# Fitting a minibinder to a PaaI family thioesterase

The site on this PaaI family thioesterase posed a problem of mixed chemistry. Greasy side chains lay among charged residues and exposed backbone, so a binder had to cover nonpolar surface without leaving polar groups buried and unpaired. Mutations were tried on a 92-residue minibinder, each mutant being built on and compared with the best design so far, the baseline. All structures and binding changes described here were computed from modelled interfaces, and none was measured.

Target sequence: MKGAGGPTAEAASFSSEASGTMSPDELNALVQRQFPDYAACRVTDASGTHLLMEADGTRLRTRPGGTISGPEQAGLVDLAAFLLINARLGRSTPMALTTSLQISYLNRPRPGLLRTHARMAKFGRRLCVVLAELSDEAGDLAASATVTYSVPPADAGRLTG

Starting binder: SSADEMIDYMLEAFKLHLENPFQRFYEQVYDIAFDYMEKNGFKDSEKFKRARELQRQAEEAKKSGASPEEVRRIRREAVETLEEAIAEKRAQ

Here is the predicted structure of the unmutated complex.
Amino acid sequence: MKGAGGPTAEAASFSSEASGTMSPDELNALVQRQFPDYAACRVTDASGTHLLMEADGTRLRTRPGGTISGPEQAGLVDLAAFLLINARLGRSTPMALTTSLQISYLNRPRPGLLRTHARMAKFGRRLCVVLAELSDEAGDLAASATVTYSVPPADAGRLTG
Amino acid sequence: SSADEMIDYMLEAFKLHLENPFQRFYEQVYDIAFDYMEKNGFKDSEKFKRARELQRQAEEAKKSGASPEEVRRIRREAVETLEEAIAEKRAQ
Repeated sequence: MKGAGGPTAEAASFSSEASGTMSPDELNALVQRQFPDYAACRVTDASGTHLLMEADGTRLRTRPGGTISGPEQAGLVDLAAFLLINARLGRSTPMALTTSLQISYLNRPRPGLLRTHARMAKFGRRLCVVLAELSDEAGDLAASATVTYSVPPADAGRLTG
Repeated sequence: SSADEMIDYMLEAFKLHLENPFQRFYEQVYDIAFDYMEKNGFKDSEKFKRARELQRQAEEAKKSGASPEEVRRIRREAVETLEEAIAEKRAQ
């Protein structure tokens, strides 16, 4: 069989066949449509249980002294959690909403490539818990977070249209 | 009903936003929720229309540099007005 021949064929075979989850390409399209303030972000891997997202930290706000601000870091971990939940549900779910975000700032990251690793700790009918870690380009852990989401009634998720 | 369940979820989300200002951007959430309610019986509700306008005014105030307290005040009024709209609709 003549495959796609491009770099996306490998990603598509990994994601789209696994469990009916949203692929990185679908998640990145969602970000472009719904979250233009996060244009610096790109999902590089996704499944129903984990997600990896990169961000161009040179496009994020900094504190005096030149490190990435806490609010920017919180936004990255929250977006990664949202995208993991959408990936697990297999559809765009804009009414999945953060109810709690607990974050520990461990090191102050400088502008550069940032990586967020998110994993599903709890996938309930109405409640999800995601654990997220944000690392700088050197691989040093900048922040660790627990993000809790409410998930809307199933019918409502299909009516957002 | 499933529409009532979703409307309750949306109202609680708006209340949560009032209490937790560090949360993810809610602008898209408000538009989706108000559109849903219009399609589900609130199109002709005067209190619903007022609540939607108040929420729009809150976003304009934020964009114009109003204090977080002023923006929250307008949003609180929007939520309270929406609660009244929901109560009226359910009393019918």

The binder met the target with two helices and the loop between them. On helix 1, E5 formed a salt bridge with target R126, while Y9 lay against target M95, L97 and the stretch from S150 to P153. The loop reached target L97, T98 and F82, and helix 2 rested mainly around target P94 and M95.

## The connecting loop and its flanking helices

With A13->V, Q23->G and Q28->M in place, predicted binding fell. Binder V13 made firmer contact with target L97, and M28 on helix 2 found target P7 where the glutamine had grazed Q34 and F35. In the loop, however, glycine gave up the hydrogen bond from Q23 to the backbone of target T98. That loss may have contributed, though the mutations were not separated.

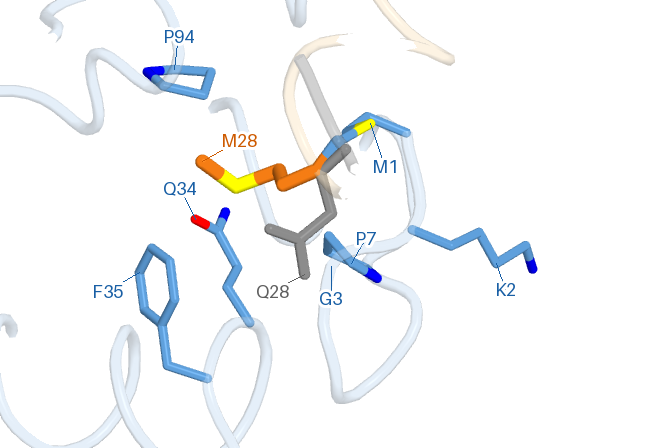
Q28->M is shown with the old side chain in gray, the new one in orange and target residues, including P7, Q34 and F35, in blue. Only one of the repeated predictions is pictured each time, with dashes for its possible hydrogen bonds; the text goes by what most predictions agree on, which may be fewer bonds.

Once M6->Y, F22->G, R24->L and I32->E were made, the modelled interaction was undermined. Binder R24 had touched only target F82, whereas leucine settled into a largely hydrophobic pocket of F35, Y38, D78, L79 and F82. Y6 added target P153 to its neighbours. Against this, G22 lost a faint contact with target L101, and E32 left M95 and only brushed P94. Glycine may also have loosened the loop.

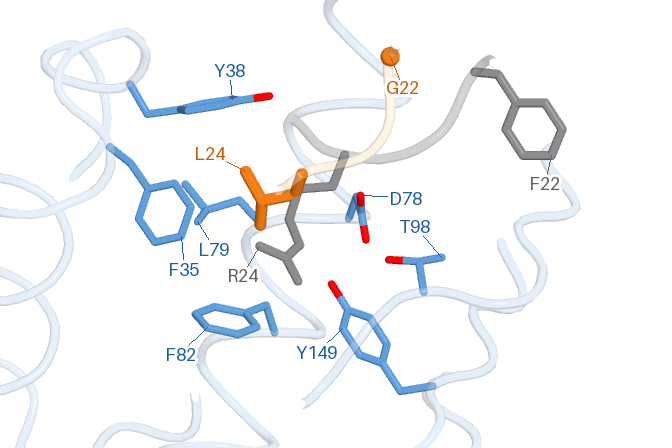
R24->L and F22->G are shown with target F35, Y38, D78, L79, F82 and T98.

For S2->I, Y9->W, L16->D and Q23->F, predicted binding was far lower, and the model could not place the binder with confidence. Binder Y9 had hydrogen-bonded to target S150 and to the backbone of M95 and S150. Tryptophan is bulkier and lacks the hydroxyl, and phenylalanine could not replace the amide of Q23. Either might explain the result, but there were no reliable new contacts to inspect.

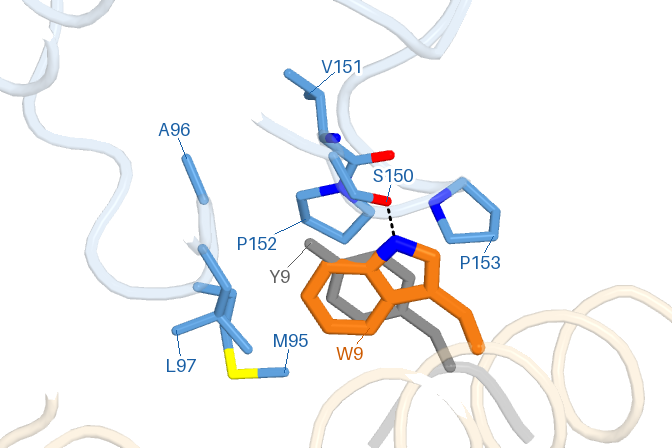
Y9->W is shown with target M95, L97 and S150 through P153.

The prediction for M6->V, Q23->E and R24->L was that binding stayed about flat. Binder L24 again entered the pocket by target F35 and Y38, and V6 shifted from target P152 toward D155. E23 lost its hold on T98. A gain in the pocket may have cancelled a loss at the strand.

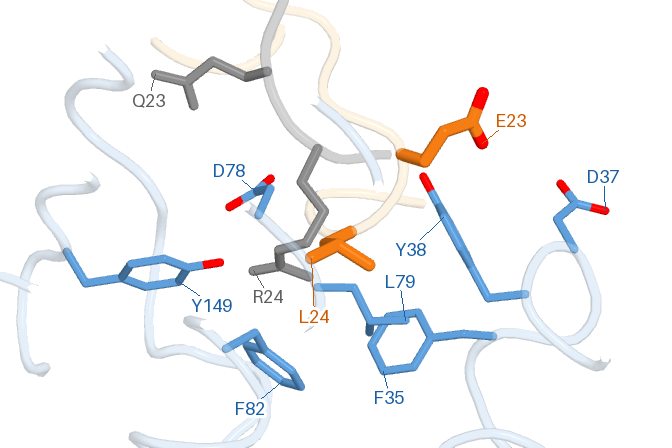
R24->L and Q23->E are shown with target F35, Y38, D78, L79 and F82.

Relative to the baseline, L16->A made the predicted interaction neither stronger nor weaker. The leucine on helix 1 had leaned on target T99, and alanine made no lasting contact. Since this mutation came alone, that patch of packing appeared dispensable.

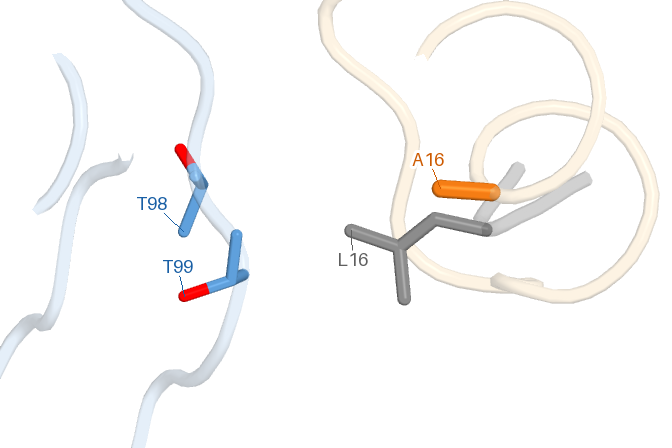
L16->A is shown beside target T98 and T99.

With Y9->L, R24->W, Y26->M and Y36->I in place, predicted binding fell sharply and no dependable pose emerged. Leucine could not supply the hydrogen bonds of binder Y9, and tryptophan may have been too large for the pocket beside target F82. The tyrosines that had touched target L97 and L159 were replaced too, so the cause remained open.

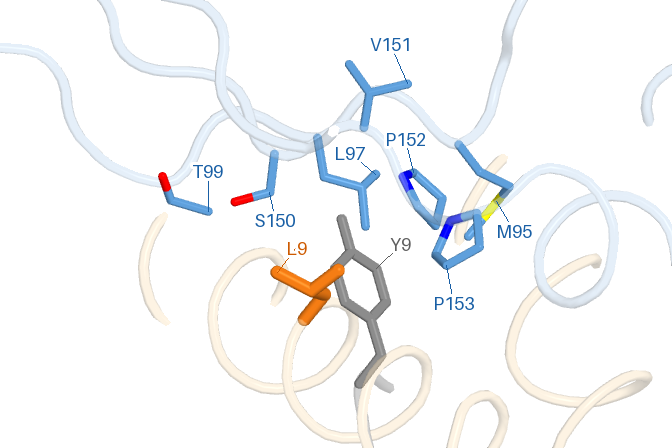
Y9->L is shown with target M95, L97 and S150 through P153.

Once A13->V, R24->L, Y26->S and Q28->E were made, the modelled interaction was strengthened. Binder V13 rested on target L97, and L24 filled the hydrophobic pocket. Where Y26 had lain on L97, the small S26 sat against target Q34 and F35, and E28 turned a glancing contact with Q34 into a hydrogen bond. Binder Y9 lost one hydrogen bond to S150.

Both V13 and L24 had appeared earlier without a net gain. Here they came with Q23 intact and a closer fit to target Q34, so the combination probably mattered. This mutant became the baseline, carrying all four mutations forward.

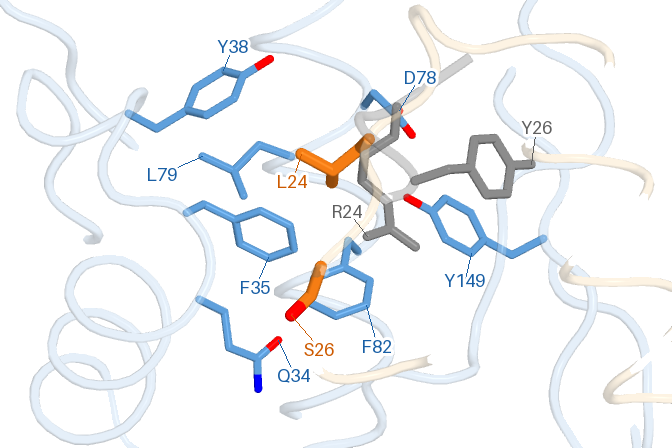
R24->L and Y26->S are shown with target Q34, F35, Y38, D78, L79 and F82.

## The hydrophobic pocket and the polar contacts on either side

For E5->L, L24->W, A33->I and K39->F, predicted binding was much lower, with no trustworthy placement. Binder E5 had paired with target R125 and R126, which leucine could not do, and tryptophan again risked crowding the pocket. On helix 2, A33 had only grazed target M95 and K39 had made no regular contact, so I33 and F39 were harder to judge.

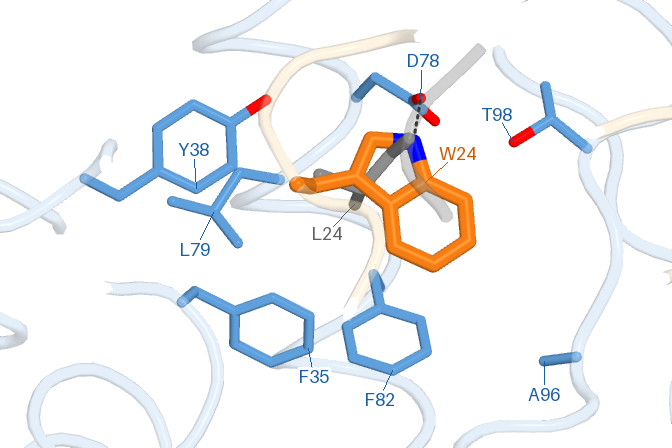
L24->W is shown with target F35, Y38, D78, L79 and F82.

The prediction for Y9->K, S26->T and E28->V was that binding went far down, and the pose was uncertain. Lysine put a flexible, charged chain where the binder's aromatic ring had lain against target M95, P152 and P153. Valine could not keep E28's hydrogen bond to target Q34, and threonine added a methyl group near that same residue. Any of these could have contributed.

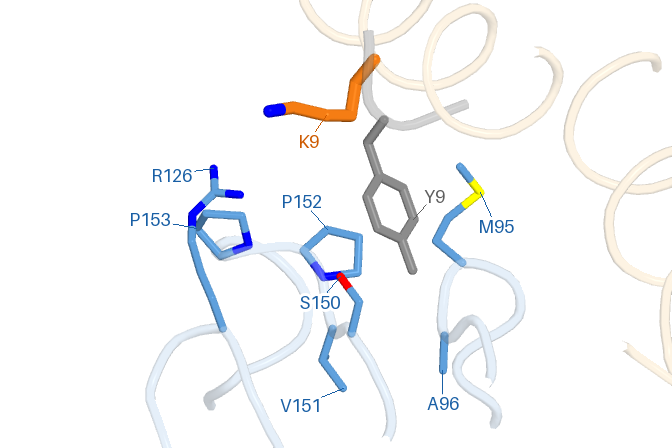
Y9->K is shown with target M95, R126 and S150 through P153.

Relative to the baseline, E5->V, L24->N, F25->I and S26->N made the predicted interaction far weaker, leaving no reliable pose. The binder gave up the acid that had faced the target arginines and offered a polar amide to the hydrophobic pocket, both plausible costs. The residues that had touched target L97, Q34 and F35 changed at the same time.

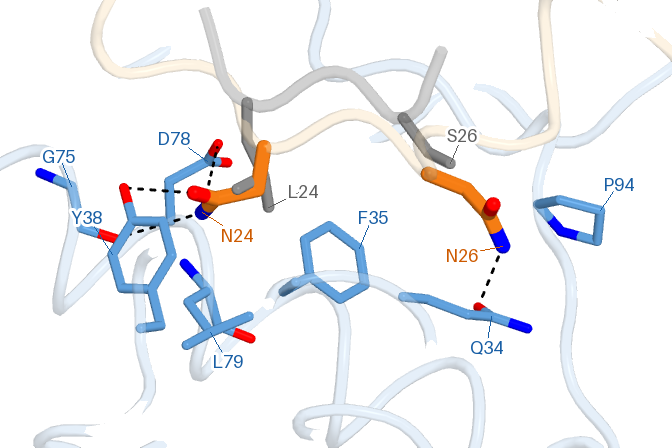
L24->N and S26->N are shown with target Q34, F35, Y38, D78 and L79.

## The helix faces along target P94, M95 and L97

With L16->Q, V29->A and I32->E in place, predicted binding rose steeply. The mutated residues themselves explained little. Binder Q16 still touched target L97, A29 still touched P94 and M95, and E32 kept P94 while losing M95 and L159. Elsewhere, Y9 regained its hydrogen bond to target S150, and S26 formed one to Q34 and reached P94.

The smaller residue at 29 may have let the binder seat better, although I32->E had also been part of a weaker mutant and no mutation could be credited individually. All three were carried into the new baseline, in which binder E28 also formed a salt bridge with target R33.

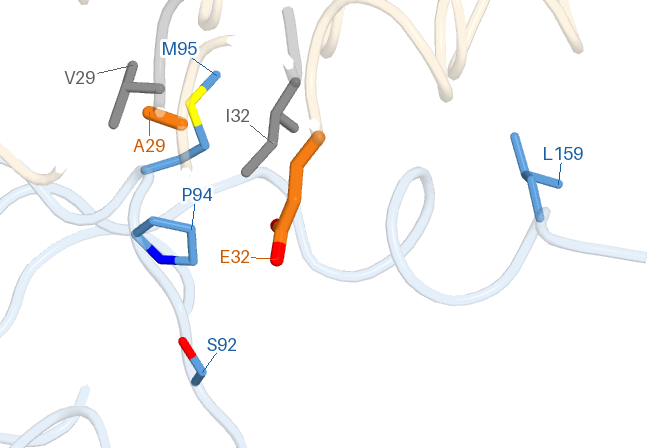
I32->E and V29->A are shown with target S92, P94, M95 and L159.

Once A3->V was made, the modelled interaction was essentially preserved. Neither alanine nor valine at this spot near the start of helix 1 engaged the target, and the baseline was retained.

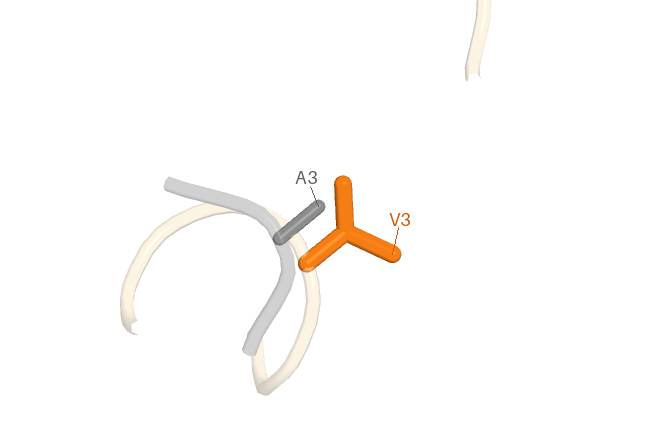
A3->V is shown with no target residue close enough to be drawn.

For Y9->N, M10->V, V13->I and E28->D, predicted binding was lower. Binder N9 lost the tyrosine's hydrogen bonds and only skimmed the target, while V10 drew back from target M95. I13 covered both M95 and L97, and D28 kept the salt bridge to target R33 and the hydrogen bond to Q34. The damage therefore seemed to lie on helix 1, most plausibly at position 9.

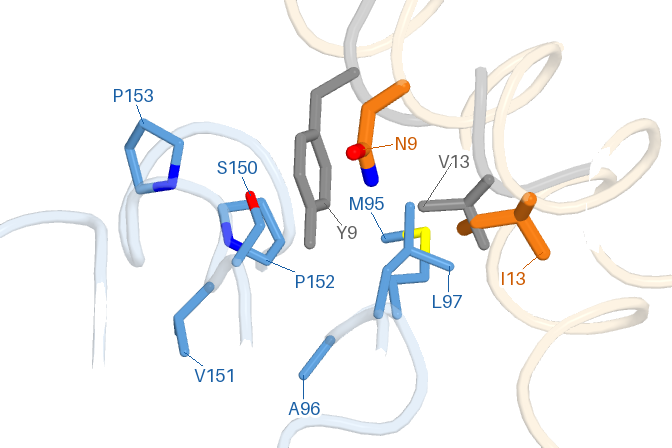
Y9->N and V13->I are shown with target M95, L97 and S150 through P153.

## The loop between target T98 and F35

The prediction for Q23->D was that binding went sharply down. Binder Q23 had hydrogen-bonded to the backbone of target T98, whereas aspartate made no sustained contact. Binder Y9 and S26 also lost hydrogen bonds to target S150 and Q34, and new packing of F25 on target M95 and L97 did not compensate.

This single mutation suggested that the glutamine helped hold the whole interface in register. Its amide can donate a hydrogen bond, which a carboxylate cannot, and the longer glutamate had also lost this contact, though in a mutant where L24 may have masked the cost.

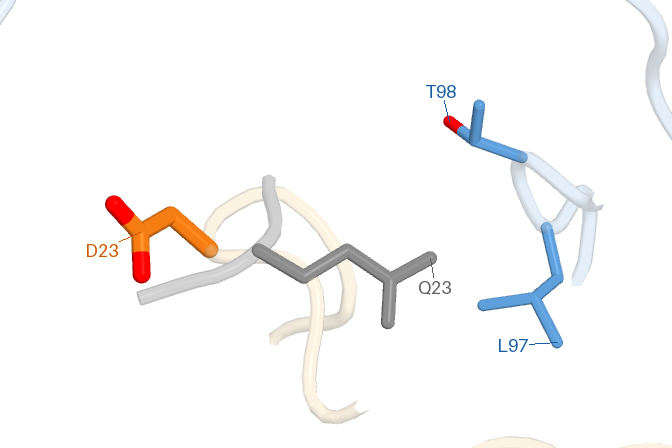
Q23->D is shown beside target L97 and T98.

Relative to the baseline, F25->L made the predicted interaction stronger. The binder's phenylalanine had just brushed target F35, and leucine lightly touched F35, P94 and L97, while S26 lost contact with P94. These small shifts did not account for the gain, though a smaller side chain may have eased the loop's fit. L25 was kept in the new baseline.

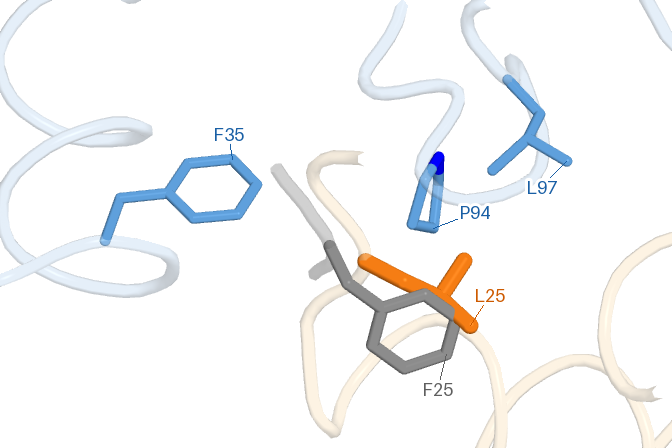
F25->L is shown with target F35, P94 and L97.

With F14->L, L24->D and E28->H in place, predicted binding fell heavily. Binder L14 no longer reached target M95, and D24 abandoned the pocket, where its charge would have faced nonpolar side chains and target D78. H28 still touched target Q34 but lost the hydrogen bond and the salt bridge to R33. Binder E5 also parted from target R126, so the disturbance was widespread.

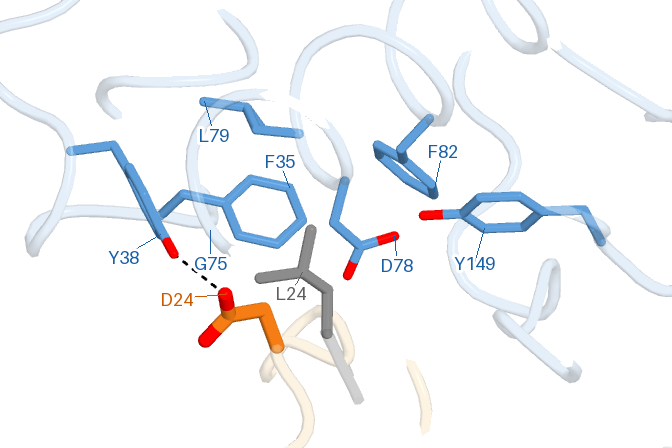
L24->D is shown with target F35, Y38, D78, L79 and F82.

Once L24->Y was made, the modelled interaction was severely undermined. The binder's tyrosine kept target F35 and hydrogen-bonded to the backbone of Q34, but lost Y38, D78 and L79. Nearby, binder S26 and E28 also lost packing. The ring apparently did not fit where leucine had, and a new hydrogen bond was poor compensation for the vacated pocket.

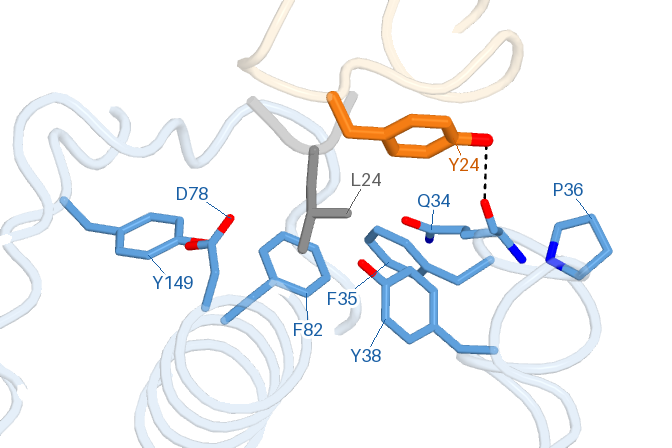
L24->Y is shown with target Q34, F35, Y38, D78 and F82.

## The helices beside target R33 and R126

For E5->Y, M10->V, E28->Y and A29->W, predicted binding was far lower, and the model settled on no convincing pose. The tyrosines removed the binder acids paired with target R126 and R33. Valine shortened a side chain that had covered target M95, and tryptophan added great bulk where alanine had met P94. Lost charge pairing and crowding were both plausible causes.

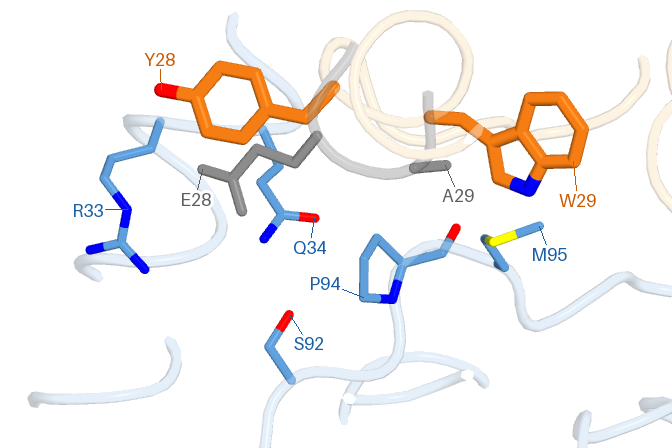
E28->Y and A29->W are shown with target R33, Q34, S92, P94 and M95.

## What this target asked of a binder

The best design was the baseline established by F25->L. It carried A13->V, L16->Q, R24->L, F25->L, Y26->S, Q28->E, V29->A and I32->E, had a confidently modelled interface, and was predicted to bind far better than the starting design.

Final binder: SSADEMIDYMLEVFKQHLENPFQLLSEEAYDEAFDYMEKNGFKDSEKFKRARELQRQAEEAKKSGASPEEVRRIRREAVETLEEAIAEKRAQ

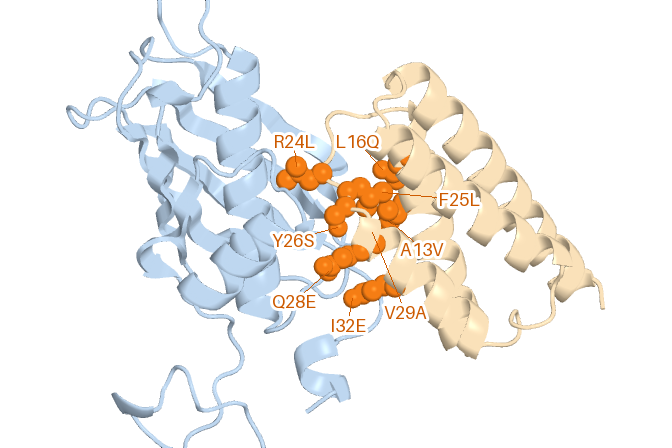
The whole final complex is shown with the target in pale blue, the binder in pale orange and the side chains that differ from the start as orange spheres.

In the binder's loop, the predictions favored leucine at 24 for the pocket of target F35, Y38, D78 and L79, and glutamine at 23 for the backbone of T98. They also preferred leucine to phenylalanine at 25. These preferences had the firmest support, since each was tested by a single mutation.

On helix 1, they favored tyrosine at 9, with its ring against target M95 and V151 through P153 and its hydrogen bonds to M95 and S150. Nonpolar side chains at binder positions 6, 10, 13 and 14 covered the neighbouring surface. The favored design also had acids at 5 and 28, facing target R126 and R33, and small residues at 26 and 29, beside Q34 and P94. These positions were only ever changed alongside others, so that advice is less certain. Binder positions 3 and 16 tolerated the single substitutions tried.

The predictions argued against aromatic rings, asparagine or aspartate at binder position 24, against giving up the amide at 23, and against replacing Y9 or removing either acid.